# Fitting a Minibinder to a GUN4-like Protein

A loop phenylalanine offers a binder both an aromatic ring to lean on and a backbone to hydrogen-bond with. It belongs to our target, a GUN4-like domain-containing protein from Cyanobacteriota, in a site that also includes other phenylalanines, tryptophans, a methionine and an aspartate.

The target sequence: MREPDWSLEDLEQLLQQQEWQAADQVTQALLLAAVEGKVHRSLSPQALASISCRRLHDINHLWVTASHGQFGFSVQHRLYTELAKTFDITELNLITPHPFCQQVGWLMVTVPRPLAFFKFYDFLDFSLGAPQGHLPAYWYWRLSWLESWRTGGFGSGRGAGFADLARLDAMMLRWTRCSQV

The starting minibinder, 69 residues long: GREEVLRQVRALLSPDEARAFDRFADEAPEAEFVLAIARAYLQEPDGPRARRSLRNFLRQVVAEWRAEQ

Computed backbone of the complex, before any changes:
Amino acid sequence: MREPDWSLEDLEQLLQQQEWQAADQVTQALLLAAVEGKVHRSLSPQALASISCRRLHDINHLWVTASHGQFGFSVQHRLYTELAKTFDITELNLITPHPFCQQVGWLMVTVPRPLAFFKFYDFLDFSLGAPQGHLPAYWYWRLSWLESWRTGGFGSGRGAGFADLARLDAMMLRWTRCSQV
Amino acid sequence: GREEVLRQVRALLSPDEARAFDRFADEAPEAEFVLAIARAYLQEPDGPRARRSLRNFLRQVVAEWRAEQ
């Protein structure tokens, strides 16, 4: 066994202690363990589509409660669906930053020429001062540097760049489907 | 320019890592994207935190480059 079997109680304790970064990393492990069906080594769009609804809701409840409504998949989903009313957020635009990713504080925007890069994971804001929906993030960030480059992203192991919206969309769709049951 | 970014990158790395990064910068097709990322972090107002994060990234780039050589 390469990592401990984390529990919801472990996540709760980390969140109560305001250990936001550790809680984020444990959240990714709990999501992966909650994928129903065949064994997955990463949170691909297919894996995300198969996460147990009960586990997804339990994890989200812990995040929302500990952050007083600042963080959680439900918070991210609300922001995502509101932005979808105005923008086509299912496609990357090389000219403008992705509205959801920018809103939740995941992007670094270059100056003077506007390219947007995903922040390195350790450059995220692991505090309640972060934008709404900033966390949990590690479920999106767990890629190696080289893997990120090969999928059209930037930032080593710290998120898919412009090409990995499929995972974002899969998580948002999974939340929707789990909320309808 | 580019030389100024390289000079600042070298200052974040050990001498051995800096030499490896110079080869990466000369040889790797992704080098200009890595340098664009470095430039963005070097311009951040929160300089110490941004430089620490950039150093961690650059060390990982060097490590992965070496593993592929």
């Amino acid at each position: 066994m390469r990592e401990p079997d984390w529990s919801l109680e472990d996540l709760e304790q980390l969140l109560q202690q305001q250990e936001w970064q550790a809680a984020d990393q444990v959240t990714q492990a709990l999501l992966l363990a909650a994928v129903e069906g065949k064994v997955h080594r990463s949170l691909s769009p297919q894996a995300l589509a198969s996460i147990s609804c009960r586990r997804l809701h339990d994890i989200n409840h812990l995040w929302v409660t500990a952050s007083h409504g600042q963080f959680g998949f439900s918070v991210q989903h609300r922001l995502y669906t509101e932005l979808a009313k105005t923008f086509d957020i299912t496609e990357l635009n090389l000219i403008t930053p992705h509205p959801f990713c920018q809103q939740v504080g995941w992007l670094m925007v270059t100056v003077p020429r506007p390219l947007a890069f995903f922040k390195f994971y350790d450059f995220l804001d692991f505090s309640l001062g972060a934008p709404q929906g900033h966390l949990p993030a590690y479920w999106y960030w767990r890629l190696s540097w080289l893997e990120s480059w090969r999928t059209g992203g930037f930032g080593s192991g710290r998120g898919a760049g412009f090409a990995d919206l499929a995972r974002l969309d899969a998580m948002m769709l999974r939340w929707t489907r789990c909320s309808q049951v | 320019g580019r030389e100024e970014v390289l000079r600042q990158v070298r200052a974040l790395l050990s001498p051995d890592e800096a030499r490896a990064f110079d080869r990466f910068a000369d040889e790797a097709p992704e080098a200009e994207f890595v340098l664009a990322i470095a430039r963005a972090y070097l311009q951040e107002p929160d300089g110490p935190r941004a430089r620490r994060s950039l150093r961690n990234f650059l060390r990982q780039v060097v490590a992965e480059w070496r593993a592929e050589q």

That phenylalanine is target F120, and the binder faces it with helices 3 and 4. Each round makes one or more replacements in the current lead, the best design so far. All structures and binding outcomes here come from computation, not measurement.

## Round 1: L54->H

It would seem that L54->H leaves predicted affinity far lower. Binder L54, on helix 4, only grazes target F120, and the histidine variant cannot be placed reliably on the target. So faint a contact does not explain the loss; perhaps the leucine supports the binder's own fold. The starting design remains the current lead.

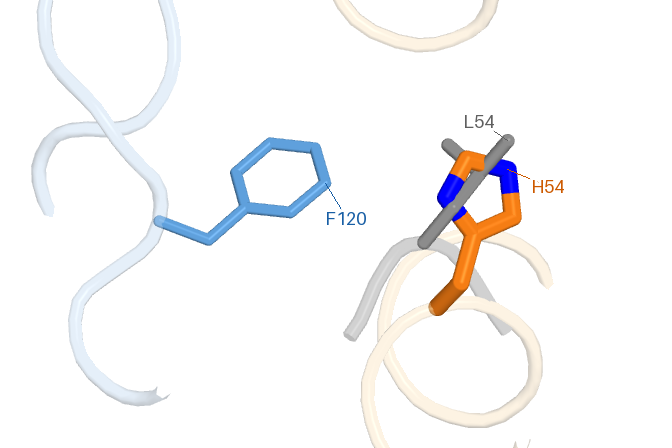
L54->H beside target F120, with the old side chain gray, the new one orange and the target blue. In every panel, a dashed line is a polar contact in that particular model; some don't hold up in repeat predictions, and the text doesn't count them.

## Round 2: Y41->L/Q60->N

For Y41->L/Q60->N, the computed verdict is strongly detrimental. Binder Y41, on helix 3, rests against target M108, F120 and F123 and hydrogen-bonds to the F120 backbone, while Q60, on helix 4, touches target S156. The variant yields no dependable complex, and the blame cannot be divided. Neither replacement is kept.

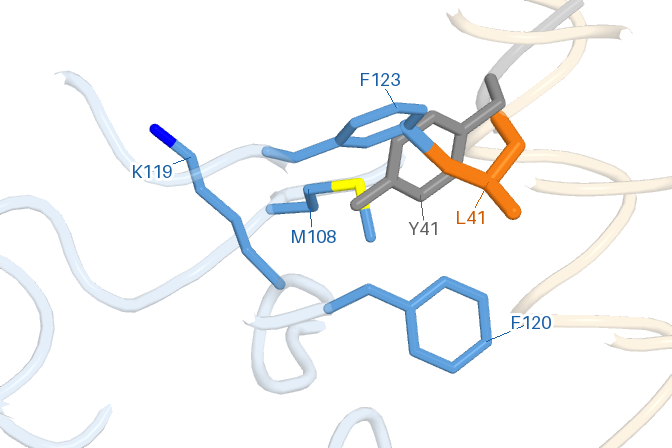
Y41->L with target M108, K119, F120 and F123.

## Round 3: E30->L/E44->Q

Against the current lead, E30->L/E44->Q is predicted to bind about equally well. Binder position 30, on helix 3, trades contact with target W149 for F154. In the binder's loop, Q44 lies against target M108 and F123 as the glutamate does, suggesting that this contact needs no charge. The current lead stands.

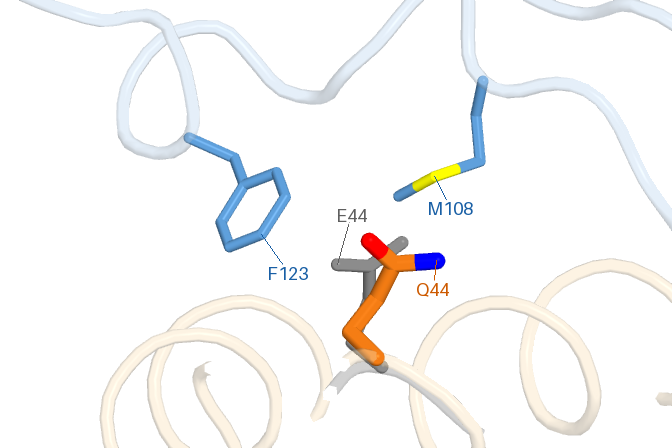
E44->Q with target M108 and F123.

## Round 4: I37->G

I37->G appears to leave modelled affinity much lower. Binder I37, on helix 3, nestles against target F117 and F120, whereas glycine scarcely reaches F117. Binder F33 also loses target F154, although binder A36 and V61 gain contacts. Glycine probably leaves a hydrophobic gap and may loosen the helix. The isoleucine stays.

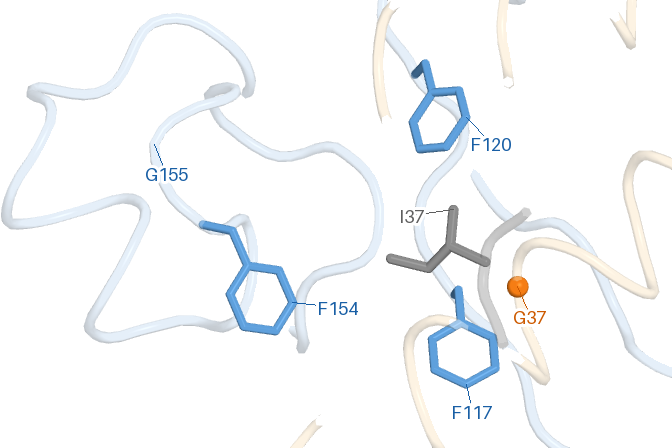
I37->G with target F117, F120, F154 and G155.

## Round 5: Y41->V

The prediction for Y41->V is severely detrimental. No trustworthy bound arrangement emerges, and this time the tyrosine is the only residue replaced. Valine is presumably too short to span target M108, F120 and F123, and its side chain cannot hydrogen-bond to the F120 backbone. The variant is dropped.

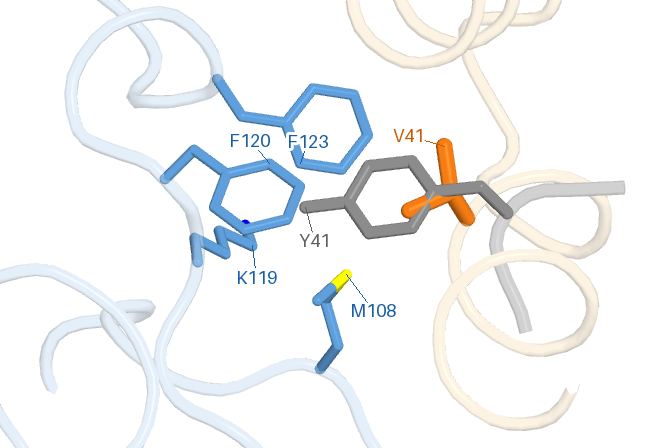
Y41->V with target M108, K119, F120 and F123.

## Round 6: A40->T

Compared with the current lead, A40->T has roughly equivalent predicted binding. On helix 3, threonine keeps the alanine's contact with target M108 and adds target T110. There seems to be room for a slightly larger side chain but little reward, and alanine is retained.

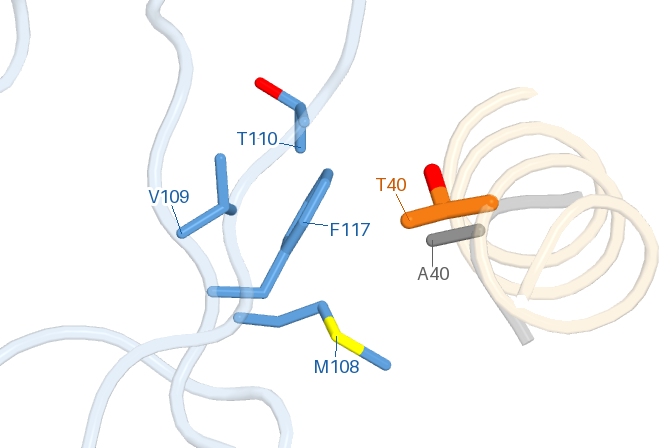
A40->T with target M108, V109, T110 and F117.

## Round 7: F57->H

It would seem that F57->H raises predicted affinity. Binder F57, on helix 4, contacts target F120 and W145, while histidine keeps only F120. The contacts alone do not explain the gain, though a smaller, more polar ring may suit a spot near target D122 and S156. This variant becomes the current lead.

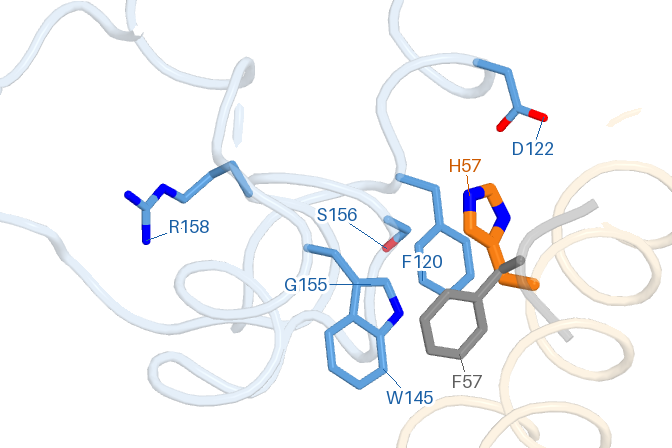
F57->H with target F120, D122, W145 and S156.

## Round 8: Y41->M

For Y41->M, the modelled verdict is heavily detrimental. Methionine still meets target M108, F120 and F123, but the hydrogen bond to the F120 backbone disappears. We can infer that touching the same hydrophobic partners is not enough without the tyrosine's hydroxyl, its rigid ring, or both. Y41 stays.

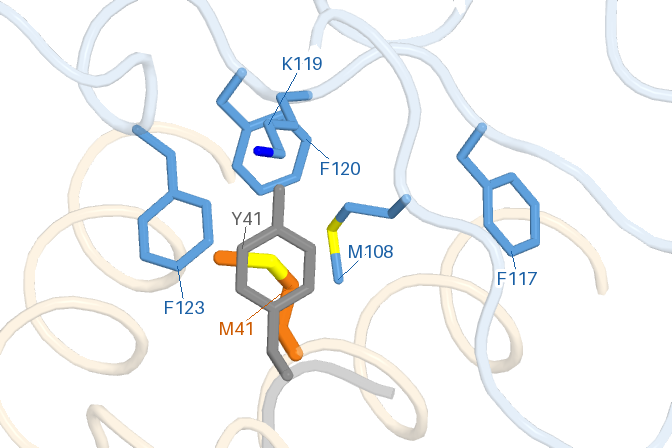
Y41->M with target M108, F117, F120 and F123.

## Round 9: E30->I/Y41->L

Set against the current lead, E30->I/Y41->L is predicted to bind far worse. Binder E30 only brushes target W149 and F154, and the variant finds no convincing placement. Losing the tyrosine's packing and hydrogen bond is the likelier cause, given earlier rounds, but this pair does not isolate it. Both replacements are discarded.

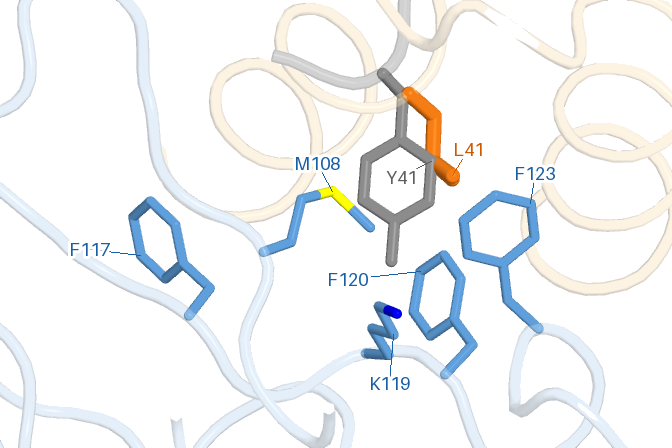
Y41->L with target M108, F117, F120 and F123.

## Round 10: S53->R/V61->M

S53->R/V61->M appears to leave computed affinity far lower. On helix 4, binder S53 hydrogen-bonds to target D122 and touches F123. Arginine forms a salt bridge with that aspartate and bonds to its backbone, but gives up the phenylalanine. Farther along the helix, M61 barely reaches target F154, against which V61 sits. Either longer side chain may fit poorly, despite new contacts from binder R49, L54 and H57. The current lead is unchanged.

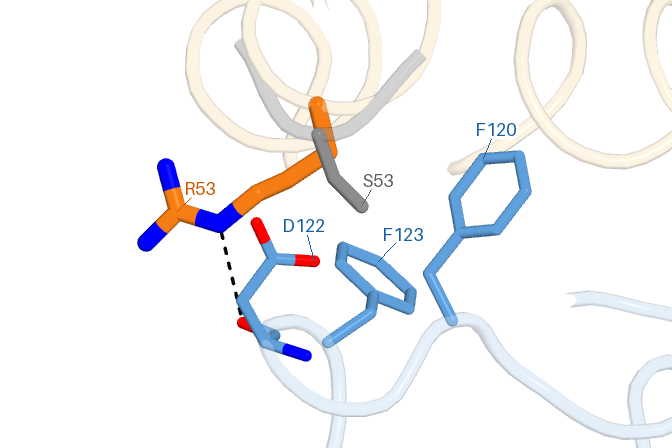
S53->R with target F120, D122 and F123.

## Round 11: Y41->V/H57->Y

The computed verdict on Y41->V/H57->Y is sharply detrimental. Both original binder residues contact target F120, and with them replaced there is no reliable complex to inspect. Y41->V is already damaging alone in round 5, so we learn little about tyrosine at binder position 57. Neither is carried forward.

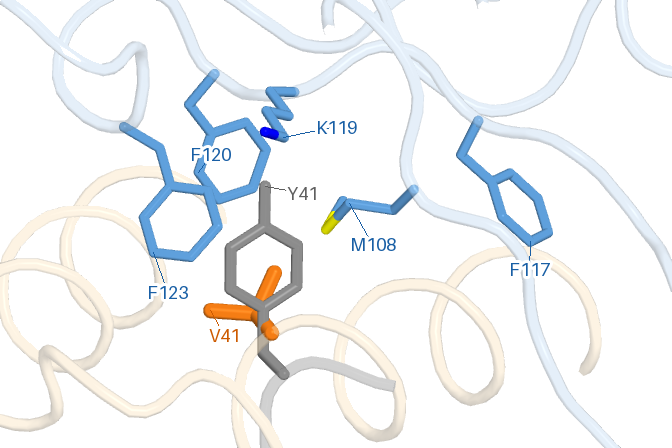
Y41->V with target M108, F117, F120 and F123.

## Round 12: R23->E/Y41->F

Relative to the current lead, R23->E/Y41->F has much worse predicted binding. Binder position 23, on helix 2, makes no lasting target contact in either form. F41 preserves the packing with target M108, F120 and F123 but lacks the hydroxyl that bonds to the F120 backbone. This points to the hydrogen bond, although the charge reversal could also disturb the binder. The pair is set aside.

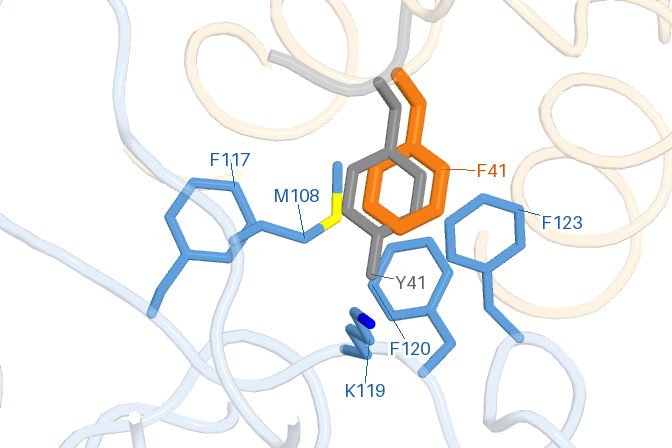
Y41->F with target M108, F117, F120 and F123.

## Round 13: S53->L

It would seem that S53->L lowers predicted affinity. Leucine presses against target D122 and F123 but loses the serine's hydrogen bond to D122. Nearby, binder R49 shifts a backbone bond from target F123 to D122, and binder L54 and H57 gain contacts. Together with round 10, this suggests that a small polar side chain fits best beside the aspartate. The serine stays.

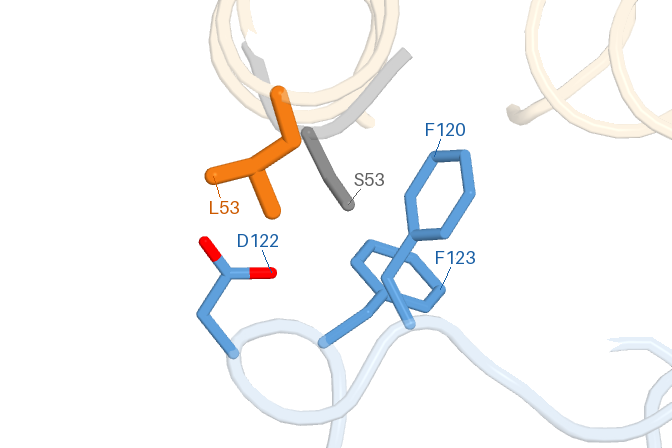
S53->L with target F120, D122 and F123.

## Round 14: E30->K/E64->N

For E30->K/E64->N, the predicted effect is beneficial. Where binder E30 hardly meets the target, K30 hydrogen-bonds to the backbones of target W149 and G153 and lies along W149 and G152. On helix 4, N64 keeps the glutamate's hydrogen bond and packing with target W145. Binder H57 also gains a bond to target D122, and binder V61 reaches target W149.

Lysine can donate hydrogen bonds to backbone carbonyls, which glutamate cannot. That is a plausible source of the gain, but neither replacement is tested alone. Both enter the current lead.

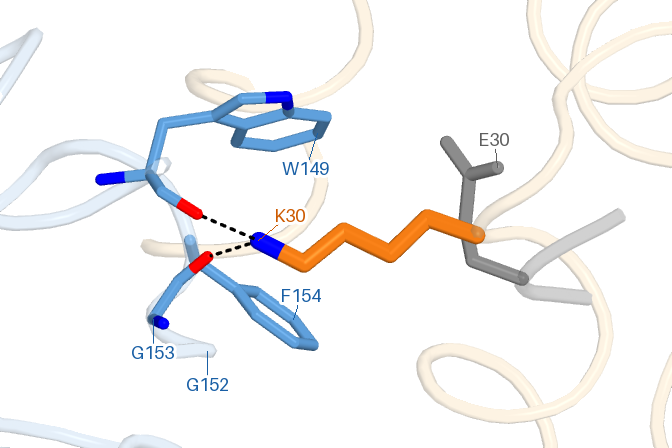
E30->K with target W149, G152, G153 and F154.

## Round 15: I37->V/Q60->L

Judged against the current lead, I37->V/Q60->L binds better in the prediction. Binder V37 meets target F117, F120, F154 and A160, just as I37 now does. L60, like the glutamine, only skims target F154 and S156, and binder H57 loses a hydrogen bond to target S156. These contacts do not account for the improvement or single out either replacement. The pair is carried forward.

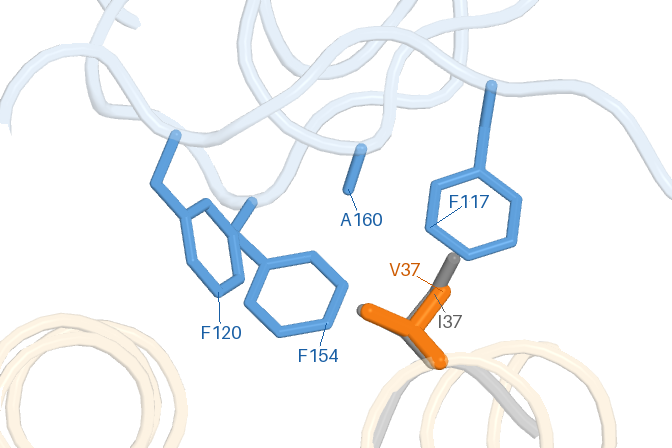
I37->V with target F117, F120, F154 and A160.

## Round 16: R49->V/H57->I

R49->V/H57->I appears to leave expected affinity far lower. Binder R49, on helix 4, hydrogen-bonds to the backbones of target F123 and L124 and leans on F123, while binder H57 rests on target F120. The variant has no credible bound position. Losing the arginine's bonds, losing the ring, or putting β-branched residues in a helix could each contribute. The current lead holds.

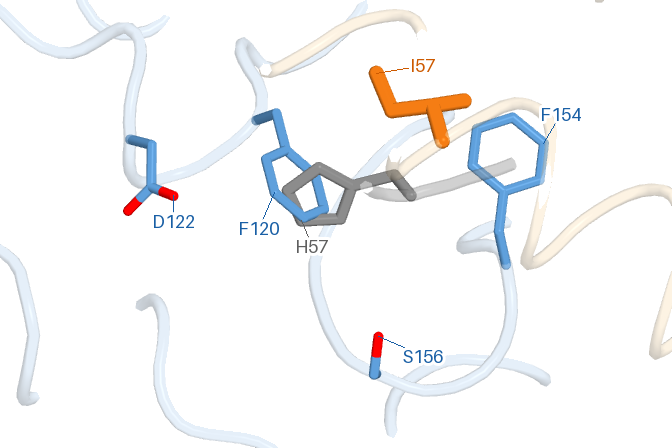
H57->I with target F120, D122, F154 and S156.

## Round 17: K30->R

The computed verdict on K30->R is essentially inconsequential. Arginine keeps the backbone bonds to target W149 and G153 and loses contact with G152, while binder N64 picks up target W149. Either long, positively charged donor seems to serve here. Lysine is retained.

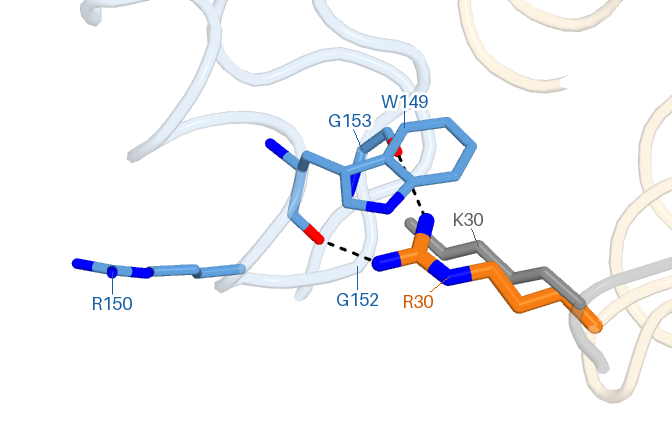
K30->R with target W149, R150, G152 and G153.

## The resulting design

The best design overall comes from round 15 and carries E30->K/I37->V/F57->H/Q60->L/E64->N. It is predicted to bind far better than the start, and its interface is modelled with confidence.

Its sequence: GREEVLRQVRALLSPDEARAFDRFADEAPKAEFVLAVARAYLQEPDGPRARRSLRNHLRLVVANWRAEQ

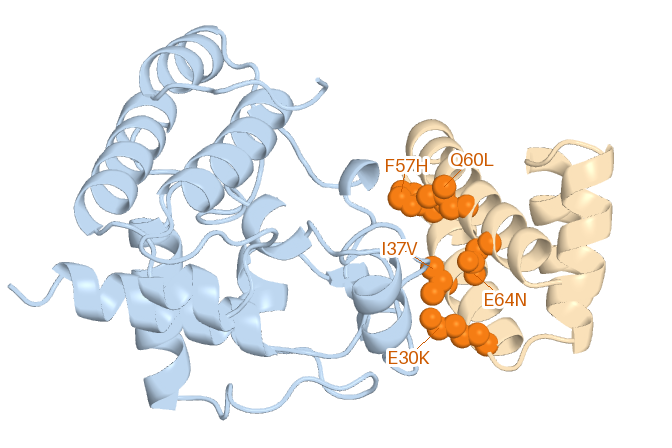
The whole final complex, with the target pale blue, the binder pale orange and side chains that differ from the start as orange spheres.

## What this target wants from a binder

The predictions favor hydrophobic packing on the target's aromatic rings, combined with hydrogen bonds to its backbone. Binder Y41 does both at target F120, and every variant lacking it fares far worse. Binder position 37 suits a branched hydrophobic side chain such as valine or isoleucine. Binder F33 and V34 extend that surface in the model, though neither is varied.

Among the binder's polar positions, the predictions favor lysine or arginine at 30 for the backbones of target W149 and G153, a small serine at 53 for target D122, and histidine over phenylalanine at 57. The favored binder also has R49, L60, V61 and N64, whose individual contributions remain unresolved, while its positions 40 and 44 appear to tolerate modest changes.

The predictions argue against replacing binder Y41, stripping position 37 to glycine, putting histidine at 54, or adding bulk at 53. Extra contacts, even a salt bridge, do not by themselves mean better predicted binding.